Mutating a minibinder against the unc-5 ZU5 domain

The target is the ZU5 domain of the netrin receptor unc-5 from Drosophila melanogaster.

Target sequence: SSTYEMLGSAGGQLRLYGGELLLFVPEHAIGKHVKKHVSLLLLSDECSRVSCATESSILCSSVVHSAPRNYSFVKPVILKIPHCLVAPEQWHVHIYHADSEHDELSVNWRRAVSVGEETINTPMFVQLEATHVFIMTEQLGHFTVVAEP

Starting binder, 68 residues: LRDLVPAAQRVLRPFRRTFAREVDALRRDGDEPRDVAAFERRARRRERKFEQLLASVMRADERERRAQ

Predicted structure:
């Protein structure tokens, strides 16, 4: 399951599953006179995704990959990812991220942000809603959502 | 795009709260005024980027509503 577009400074959006998985690129997030191949991909390989998860952690979303990697947008983009968590406000929720290709054999996951614990220096900001998370980020790559009690 | 608008809106208040909290902490710790000013400029730049994102989402949502 994938979609891709060539986007420029006018921005755009990519959708999968009727918009349940969505990437929004605002105008001028990609620089003037620059074109980038932008993609959105849902991955099904779950068993090696998060090496630092504790035994009480659960994976509450699929792994999502979005290109381009190794590129910093001028403005944040929004990645909308569905989650399966019931009563999400009762969990400690974290976004894991890796700046890697979708076909990398080894993904170096790092905890990019914990919901509600953002600082001026966190790489991304997150809004956790009843059925989706919304990630505002200047970098793409691999993403997944982890919950702890 | 309609559900992206409130998500983008909701990031600004906690961002501004976090900014104020971190500036207060730097001043309480006696950090150099130049370092505090640099931090404030970085935070304001990030805030402006979120404001621009919200404006872009609102414009895109309006265009979609008009197109049907």
């Amino acid at each position: 399951s994938s979609t891709y577009e060539m986007l420029g400074s006018a921005g755009g959006q990519l959708r999968l599953y009727g918009g349940e998985l969505l990437l929004f690129v605002p105008e001028h997030a990609i620089g003037k006179h620059v074109k980038k191949h932008v993609s959105l991909l849902l991955l099904s390989d779950e068993c090696s995704r998060v090496s630092c998860a504790t035994e009480s952690s659960i994976l509450c979303s699929s792994v999502v990959h979005s290109a381009p990697r190794n590129y910093s947008f001028v403005k944040p983009v929004i990645l909308k990812i569905p989650h399966c968590l019931v009563a999400p406000e009762q969990w400690h929720v974290h976004i894991y991220h890796a700046d890697s290709e979708h076909d990398e054999l080894s993904v170096n996951w790092r905890r990019a942000v914990s919901v509600g614990e953002e600082t001026i220096n966190t790489p991304m900001f997150v809004q956790l809603e009843a059925t989706h998370v919304f990630i505002m980020t200047e970098q793409l790559g691999h993403f997944t959502v982890v919950a702890e009690p | 795009l309609r559900d992206l608008v409130p998500a983008a809106q909701r990031v600004l208040r906690p961002f501004r709260r976090t900014f104020a909290r971190e500036v207060d902490a730097l001043r309480r710790d006696g950090d150099e005024p130049r370092d505090v000013a640099a931090f404030e400029r970085r935070a304001r730049r990030r805030e402006r980027k979120f404001e621009q994102l919200l404006a872009s989402v609102m414009r895109a949502d309006e265009r979609e509503r008009r197109a049907q």

The site on the target combines hydrophobic strand residues, including Phe24, Ile78, Phe125, Phe134 and Met136, with loops bearing Pro76, Ile120 and several charged side chains. The binder lays two helices across it.

All structures and outcomes here come from computed predictions, with nothing measured. Each design mutates the incumbent, the best binder so far. Mutations are always in the binder, and target residues are identified as such.

What happens with Phe50→Lys, in helix 2, where the aromatic ring rests against target Pro76 and Phe125?

Prediction: The design is predicted to bind worse. Lys50 still meets target Phe125 and forms a salt bridge with target Glu118, but leaves the proline, while binder Phe15 and Thr18 lose contacts. A charge pair probably cannot make up for poorer hydrophobic packing.

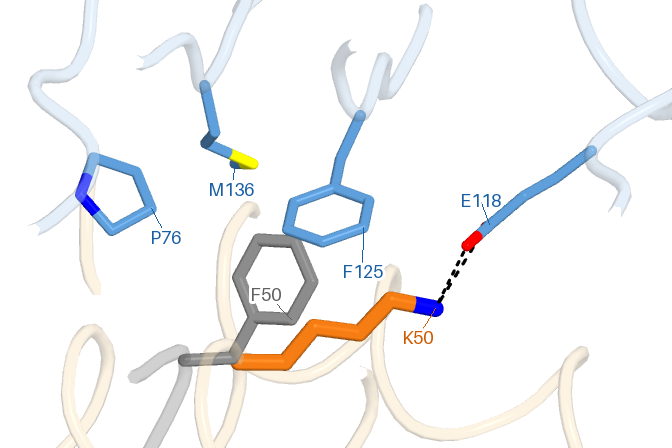
Phe50→Lys, with the old side chain gray, the new one orange and target Pro76, Glu118, Phe125 and Met136 blue. Throughout, dashed lines are the polar contacts of just the one model drawn; some don't hold up in repeat predictions, and the text doesn't count them.

In helix 1, Leu4 touches target Leu22, Phe24, Ile78 and Phe134; Arg10 meets target Gln127 and Glu129; and Phe15 contacts target Ile120 and Phe125. How do Leu4→Phe, Arg10→Lys and Phe15→Val fare together?

Prediction: A slight predicted gain makes this the incumbent. Phe4 adds target Lys80 to its neighbours, Lys10 preserves the salt bridge to target Glu129, and Val15 keeps only target Phe125. Each mutation conserves charge or hydrophobicity, which may explain their tolerance, but none can be credited alone.

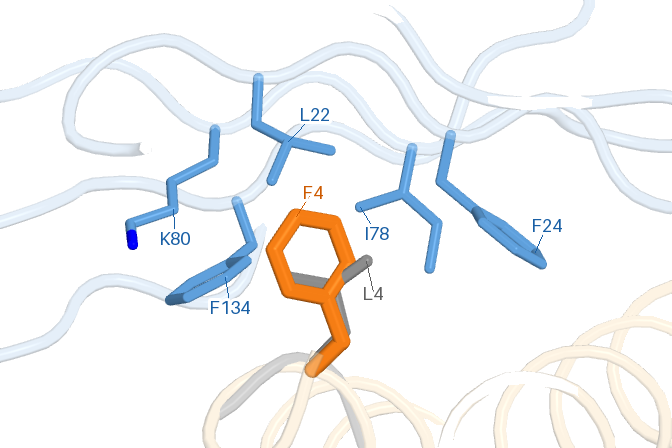
Leu4→Phe among target Leu22, Phe24, Ile78, Lys80 and Phe134.

Binder Glu22, in helix 1, touches target Thr119 and hydrogen-bonds to the target's Ile120 backbone. In helix 2, Lys49 engages target Val74, Lys75 and Glu138, and Gln52 grazes target Lys75. What follows from Glu22→Arg, Lys49→Asn and Gln52→Gly?

Prediction: The combination is predicted to impair binding. Arg22 touches target Ile120 without the hydrogen bond, Asn49 keeps a bond to the target's Val74 backbone but loses the salt bridge to its Glu138, and Gly52 remains marginal. The missing charge pair or glycine's weak helix preference could be responsible.

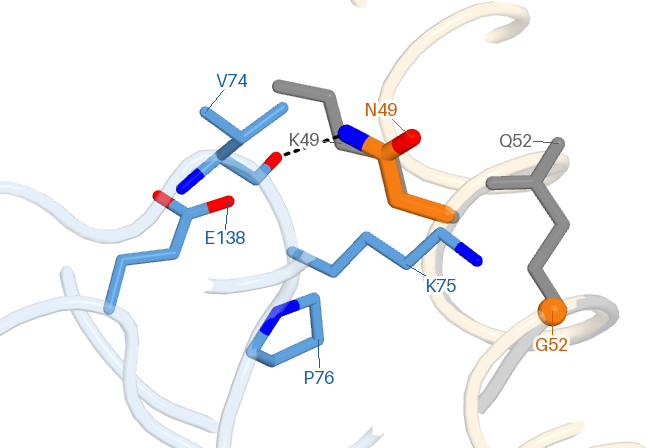
Lys49→Asn and Gln52→Gly near target Val74, Lys75, Pro76 and Glu138.

Binder Phe4 occupies the patch around target Ile78, Arg46 in helix 2 hydrogen-bonds to the backbone of target Ile120 and Thr122, and Phe50 contacts target Pro76, Phe125 and Met136. What do Phe4→Ala, Arg46→Lys and Phe50→His do?

Prediction: They bring a large predicted loss. Ala4 only brushes target Ile78 and Phe134, and His50 retains just target Phe125, although Lys46 preserves the backbone bonds. Thinning both hydrophobic contacts at once is a plausible cause.

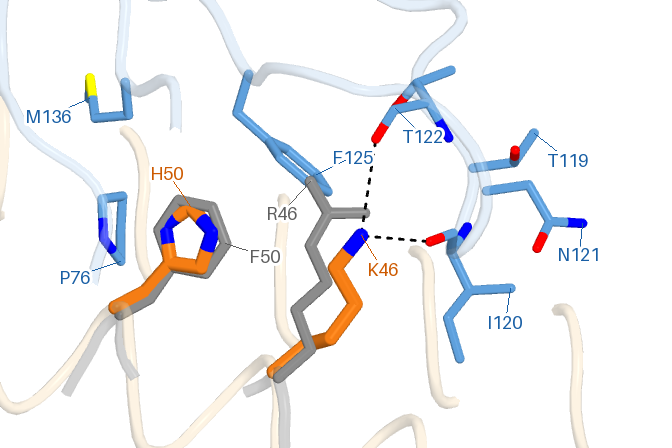
Arg46→Lys and Phe50→His with target Pro76, Ile120, Thr122, Phe125 and Met136.

What is the effect of Glu22→Ser alone, given that the glutamate lies against target Thr119 and Ile120 and bonds to the latter's backbone?

Prediction: Predicted binding is about the same, and the incumbent stays. Ser22 touches target Ile120 without that bond, while binder Thr18 gains one to the target's Glu118 backbone. The original bond appears dispensable or replaceable.

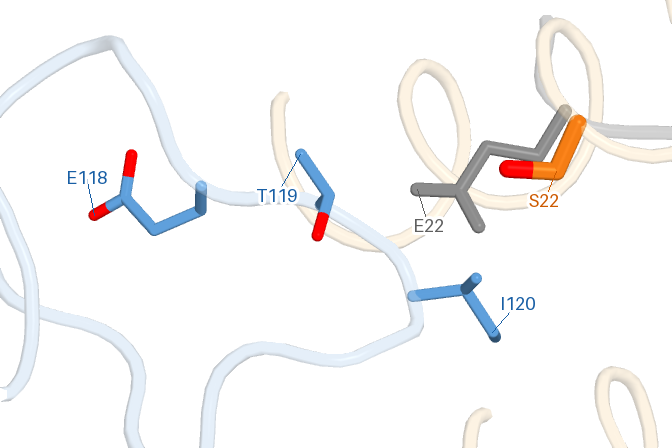
Glu22→Ser beside target Glu118, Thr119 and Ile120.

Binder Arg59, late in helix 2, forms a salt bridge with target Glu27. How does Arg59→Asn compare?

Prediction: There is little predicted change, and the mutation is not kept. Asn59 has no lasting contact with the target. The bridge may be worth little, as is common where water competes for charged groups.

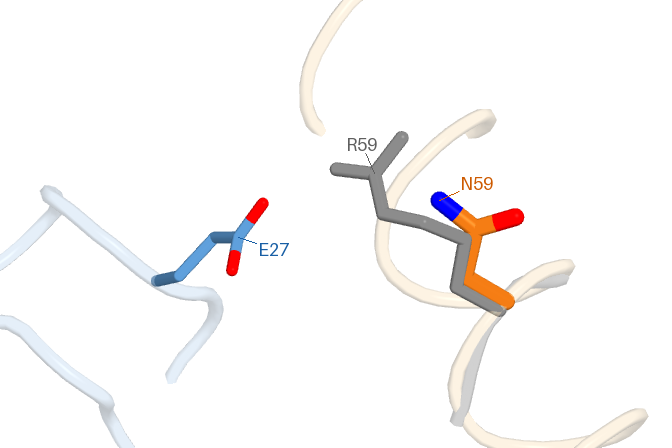
Arg59→Asn and target Glu27.

What if Arg46→Ser shortens the side chain that hydrogen-bonds to the backbone of target Ile120 and Thr122?

Prediction: The design is predicted to bind about as well as the incumbent, which remains. Ser46 makes no stable target contact, so the arginine's bonds seem unnecessary. New contacts elsewhere, such as binder Thr18 with target Phe125, may compensate.

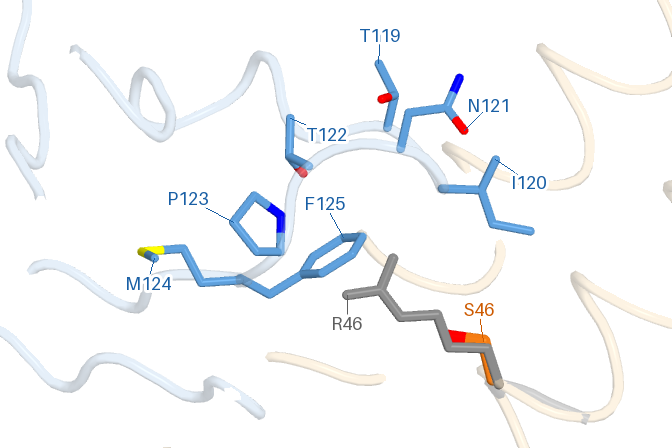
Arg46→Ser alongside the target stretch from Thr119 to Phe125.

In helix 1, Asp3 pairs with target Lys80 and touches target Phe134, while Ala8 just reaches target Met136. What results from Asp3→Met and Ala8→Phe, joined by Arg46→Asn at the backbone contact with target Ile120 and Thr122?

Prediction: The design is predicted to bind far worse. It cannot be placed reliably on the target, so no contacts explain the loss. Since position 46 tolerates serine, suspicion leans toward the other mutations, perhaps crowding by Phe8.

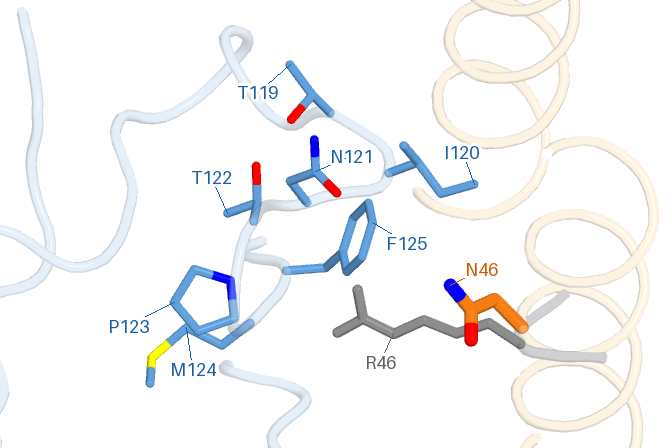
Arg46→Asn with target residues Thr119 through Phe125.

How does Arg59→His fare, putting a ring in place of the salt-bridge partner of target Glu27?

Prediction: Predicted binding is essentially unchanged, so arginine stays. Like asparagine, His59 finds no persistent partner, reinforcing the inference that this bridge contributes little.

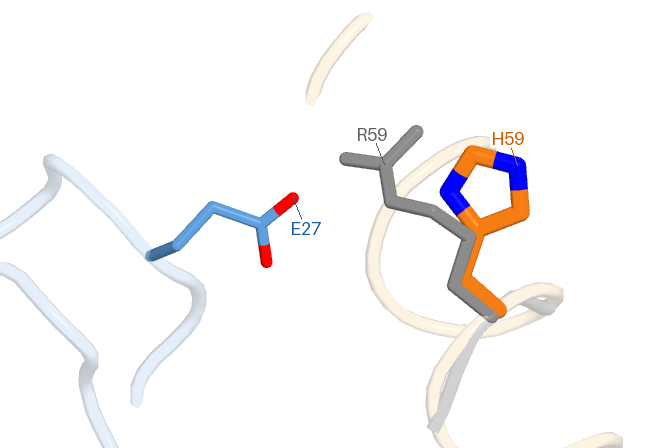
Arg59→His and target Glu27.

Binder Lys10 meets target Gln127 and Glu129. In helix 2, Arg42 contacts target Ile120 and Asn121, while Ser56 touches target Phe24 and Pro26 and hydrogen-bonds to target Glu27 and Lys75. What comes of Lys10→Asn, Arg42→Tyr and Ser56→Met?

Prediction: Neither a predicted gain nor a loss emerges, and the incumbent stands. The salt bridge and hydrogen bonds at these positions vanish, but Asn10 touches target Gln127, Tyr42 target Ile120, and Met56 target Pro26 and Lys75. Packing may substitute for the polar links.

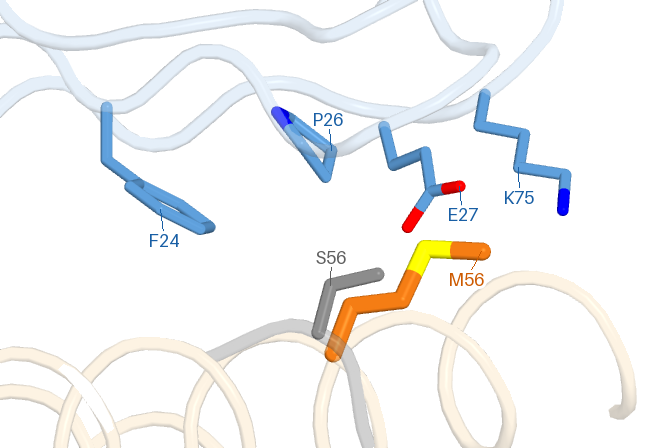
Ser56→Met among target Phe24, Pro26, Glu27 and Lys75.

Binder Phe4 sits among target Leu22, Phe24, Ile78, Lys80 and Phe134; Phe19 in helix 1 touches target Ile120 and Phe125; and Ala43 in helix 2 grazes target Ile120. What do Phe4→Tyr, Phe19→Leu and Ala43→Val produce?

Prediction: The predicted loss is large. Leu19 and Val43 both contact target Ile120, but Tyr4 moves to target Gly18 and Gly19, bonding to the former's backbone. Binder Leu1 loses its contacts, and binder Asp3 nears the like-charged target Glu20. The tyrosine hydroxyl may suit the hydrophobic patch poorly, though its effect is not isolated.

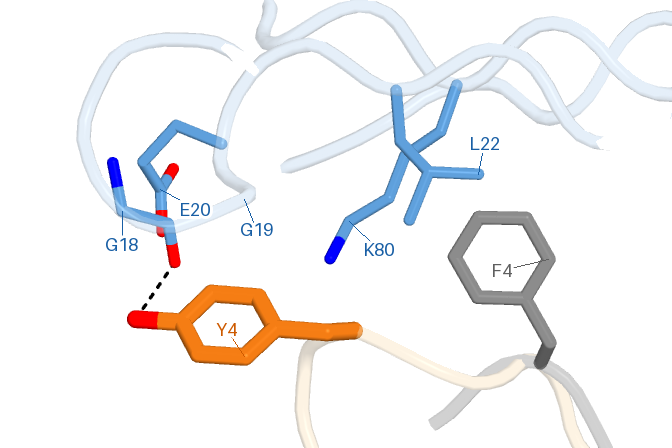
Phe4→Tyr near target Gly18, Gly19, Glu20, Leu22 and Lys80, with the old binder overlaid on the new pose.

Binder Asp3 pairs with target Lys80, Phe4 covers the patch around target Ile78, and Phe19 spans target Ile120 and Phe125. How do Asp3→Pro, Phe4→Val and Phe19→Val affect binding?

Prediction: They are predicted to improve binding, and all enter the incumbent. Pro3 only skims target Lys80 and Phe134, Val4 contacts target Ile78, and Val19 keeps target Ile120, which binder Ala43 and Arg46 now also lean against. The contacts do not readily explain the gain. Smaller side chains might let the helices settle better, and proline often suits the start of a helix.

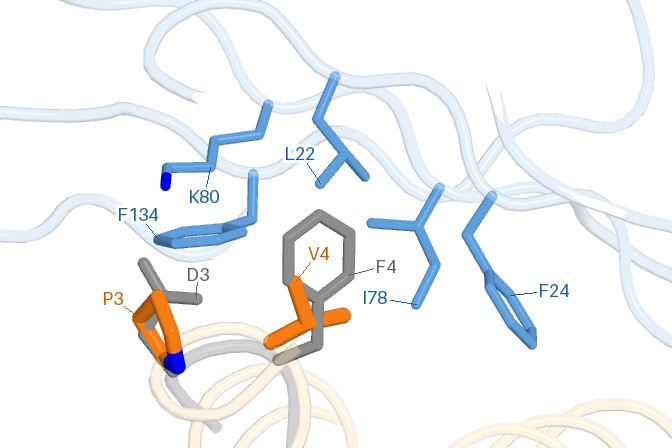
Phe4→Val and Asp3→Pro with target Leu22, Phe24, Ile78, Lys80 and Phe134.

Leu1, in the binder's opening loop, touches target Gln13 and Phe24; Ala7 in helix 1 faces target Phe134; and Ala43 meets target Ile120. What happens with Leu1→Asp, Ala7→Trp and Ala43→Lys?

Prediction: The set is predicted to impair binding severely. No dependable binding arrangement emerges, so the cause is uncertain. Placing charges against hydrophobic partners could contribute, as could fitting tryptophan into an alanine's space.

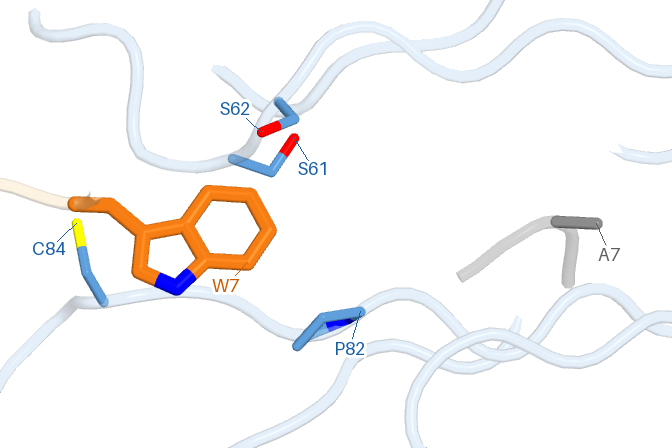
Ala7→Trp with target Ser61, Ser62, Pro82 and Cys84, the old binder overlaid on the new pose.

Binder Val4, Thr18 and Ala43 touch target Ile78, Thr119 and Ile120, respectively. What is the effect of enlarging them through Val4→Trp, Thr18→Phe and Ala43→Ile?

Prediction: This design is predicted to bind far worse, with a placement too uncertain for contacts to be read. The added bulk may keep the helices from seating, but no single mutation can be blamed.

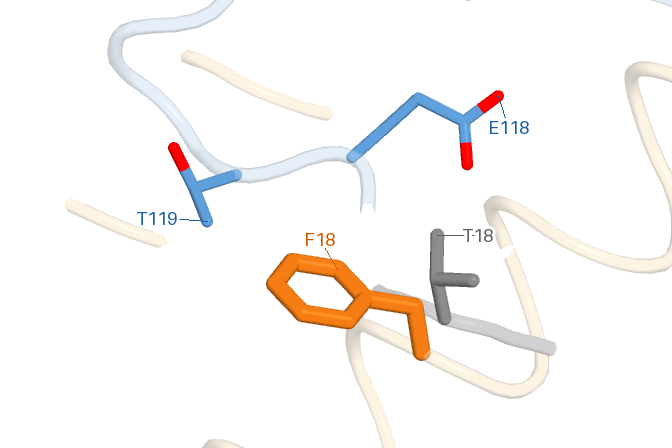
Thr18→Phe with target Glu118 and Thr119, the old binder overlaid on the new pose.

Binder Pro14, within helix 1, makes only glancing contact with target Phe125 and Gln127. What does Pro14→Lys do?

Prediction: It gives a predicted gain and joins the incumbent. Lys14 lies along target Glu118 and Phe125, forms a salt bridge with that glutamate and hydrogen-bonds to the target's Val126 backbone. Longer reach probably helps, as may removing a proline from the middle of a helix.

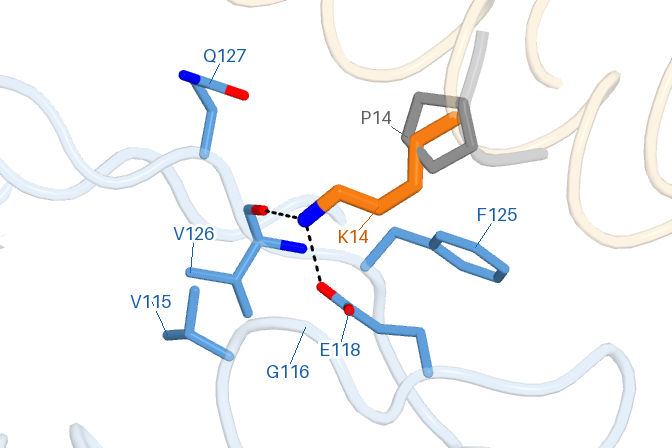
Pro14→Lys amid target Glu118, Phe125, Val126 and Gln127.

In helix 2, Arg34 has no regular target partner, Arg42 hydrogen-bonds to target Asn121, and Phe50 contacts target Pro76, Phe125 and Met136. How do Arg34→Ala, Arg42→Lys and Phe50→His compare?

Prediction: Predicted binding stays level, and none is carried forward. Ala34 remains uninvolved, Lys42 keeps the hydrogen bond and adds target Ile120, and His50 retains target Pro76 and Met136. A flat ring may preserve enough packing, which suggests histidine alone does not explain the earlier loss with Ala4 and Lys46.

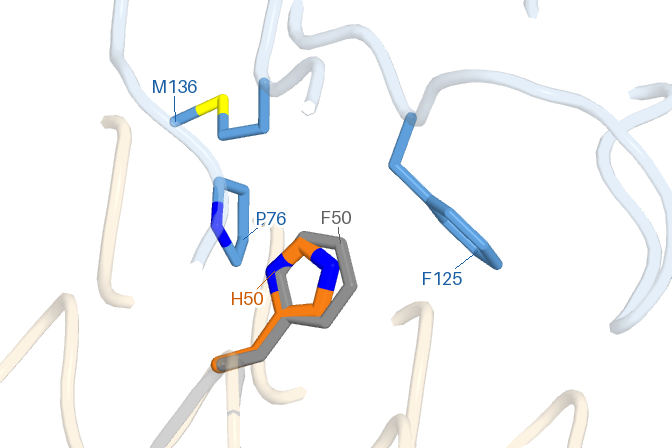
Phe50→His beside target Pro76, Phe125 and Met136.

What follows from Arg21→Lys in helix 1, where the arginine scarcely reaches target Glu118?

Prediction: The design is predicted to bind much like the incumbent, which is retained. Lys21 has no sustained target contact, consistent with a peripheral position that contributes little.

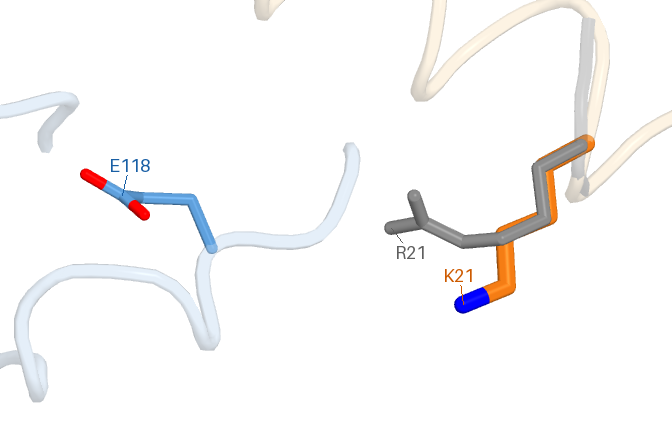
Arg21→Lys and target Glu118.

Binder Lys14 pairs with target Glu118, touches target Phe125 and bonds to the target's Val126 backbone. What does Lys14→Trp change?

Prediction: The predicted effect is about neutral, and lysine stays. Trp14 rests against target Gly116 and Phe125 and hydrogen-bonds to the target's Glu118 backbone. The salt bridge therefore seems optional, and the shared benefit may come from reaching this surface or from replacing proline.

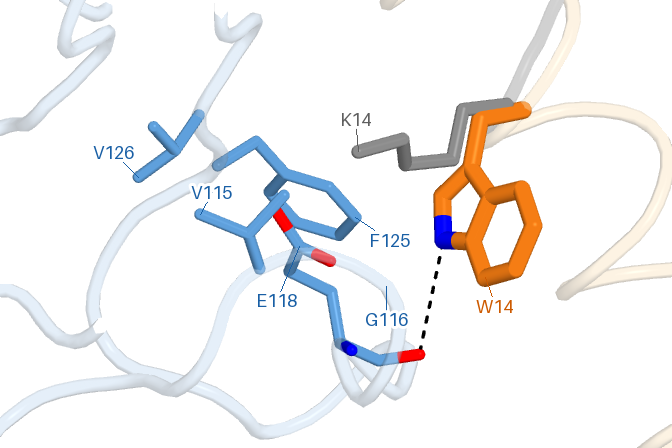
Lys14→Trp amid target Gly116, Glu118, Phe125 and Val126.

The best design overall carries Asp3→Pro, Leu4→Val, Arg10→Lys, Pro14→Lys, Phe15→Val and Phe19→Val, all in helix 1. It is predicted to bind far better than the starting binder, with a confidently modelled interface.

Final sequence: LRPVVPAAQKVLRKVRRTVAREVDALRRDGDEPRDVAAFERRARRRERKFEQLLASVMRADERERRAQ

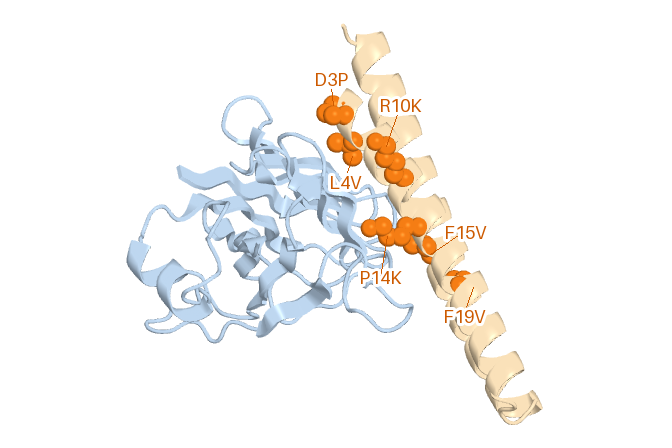
The final complex, with the target pale blue, the binder pale orange and side chains that differ from the start as orange spheres.

The predictions favor a hydrophobic face with compact side chains on helix 1. Binder Val4 meets target Ile78, Val11 and Val15 meet target Phe125, and Val19 joins Phe39 and Ala43 around target Ile120. Position 14 favors lysine or tryptophan over proline, the only gain traced to a single mutation. On helix 2, position 50 appears to prefer a ring against target Pro76 and Met136. Binder Leu53, Val57 and Ala60 cover target Phe24, though their importance, like that of binder Val11 and Phe39, is inferred from contacts alone.

Polar contacts at binder positions 10, 22, 42, 46, 56 and 59 can be given up in certain designs at little predicted cost, whereas the bridge from binder Lys49 to target Glu138 may be worth keeping. The predictions disfavor lysine at position 50. With the caution that these mutations occur only in combinations, they also argue against alanine, tyrosine or tryptophan at position 4, a charge at position 1, and larger side chains at positions 7, 8, 18 and 43.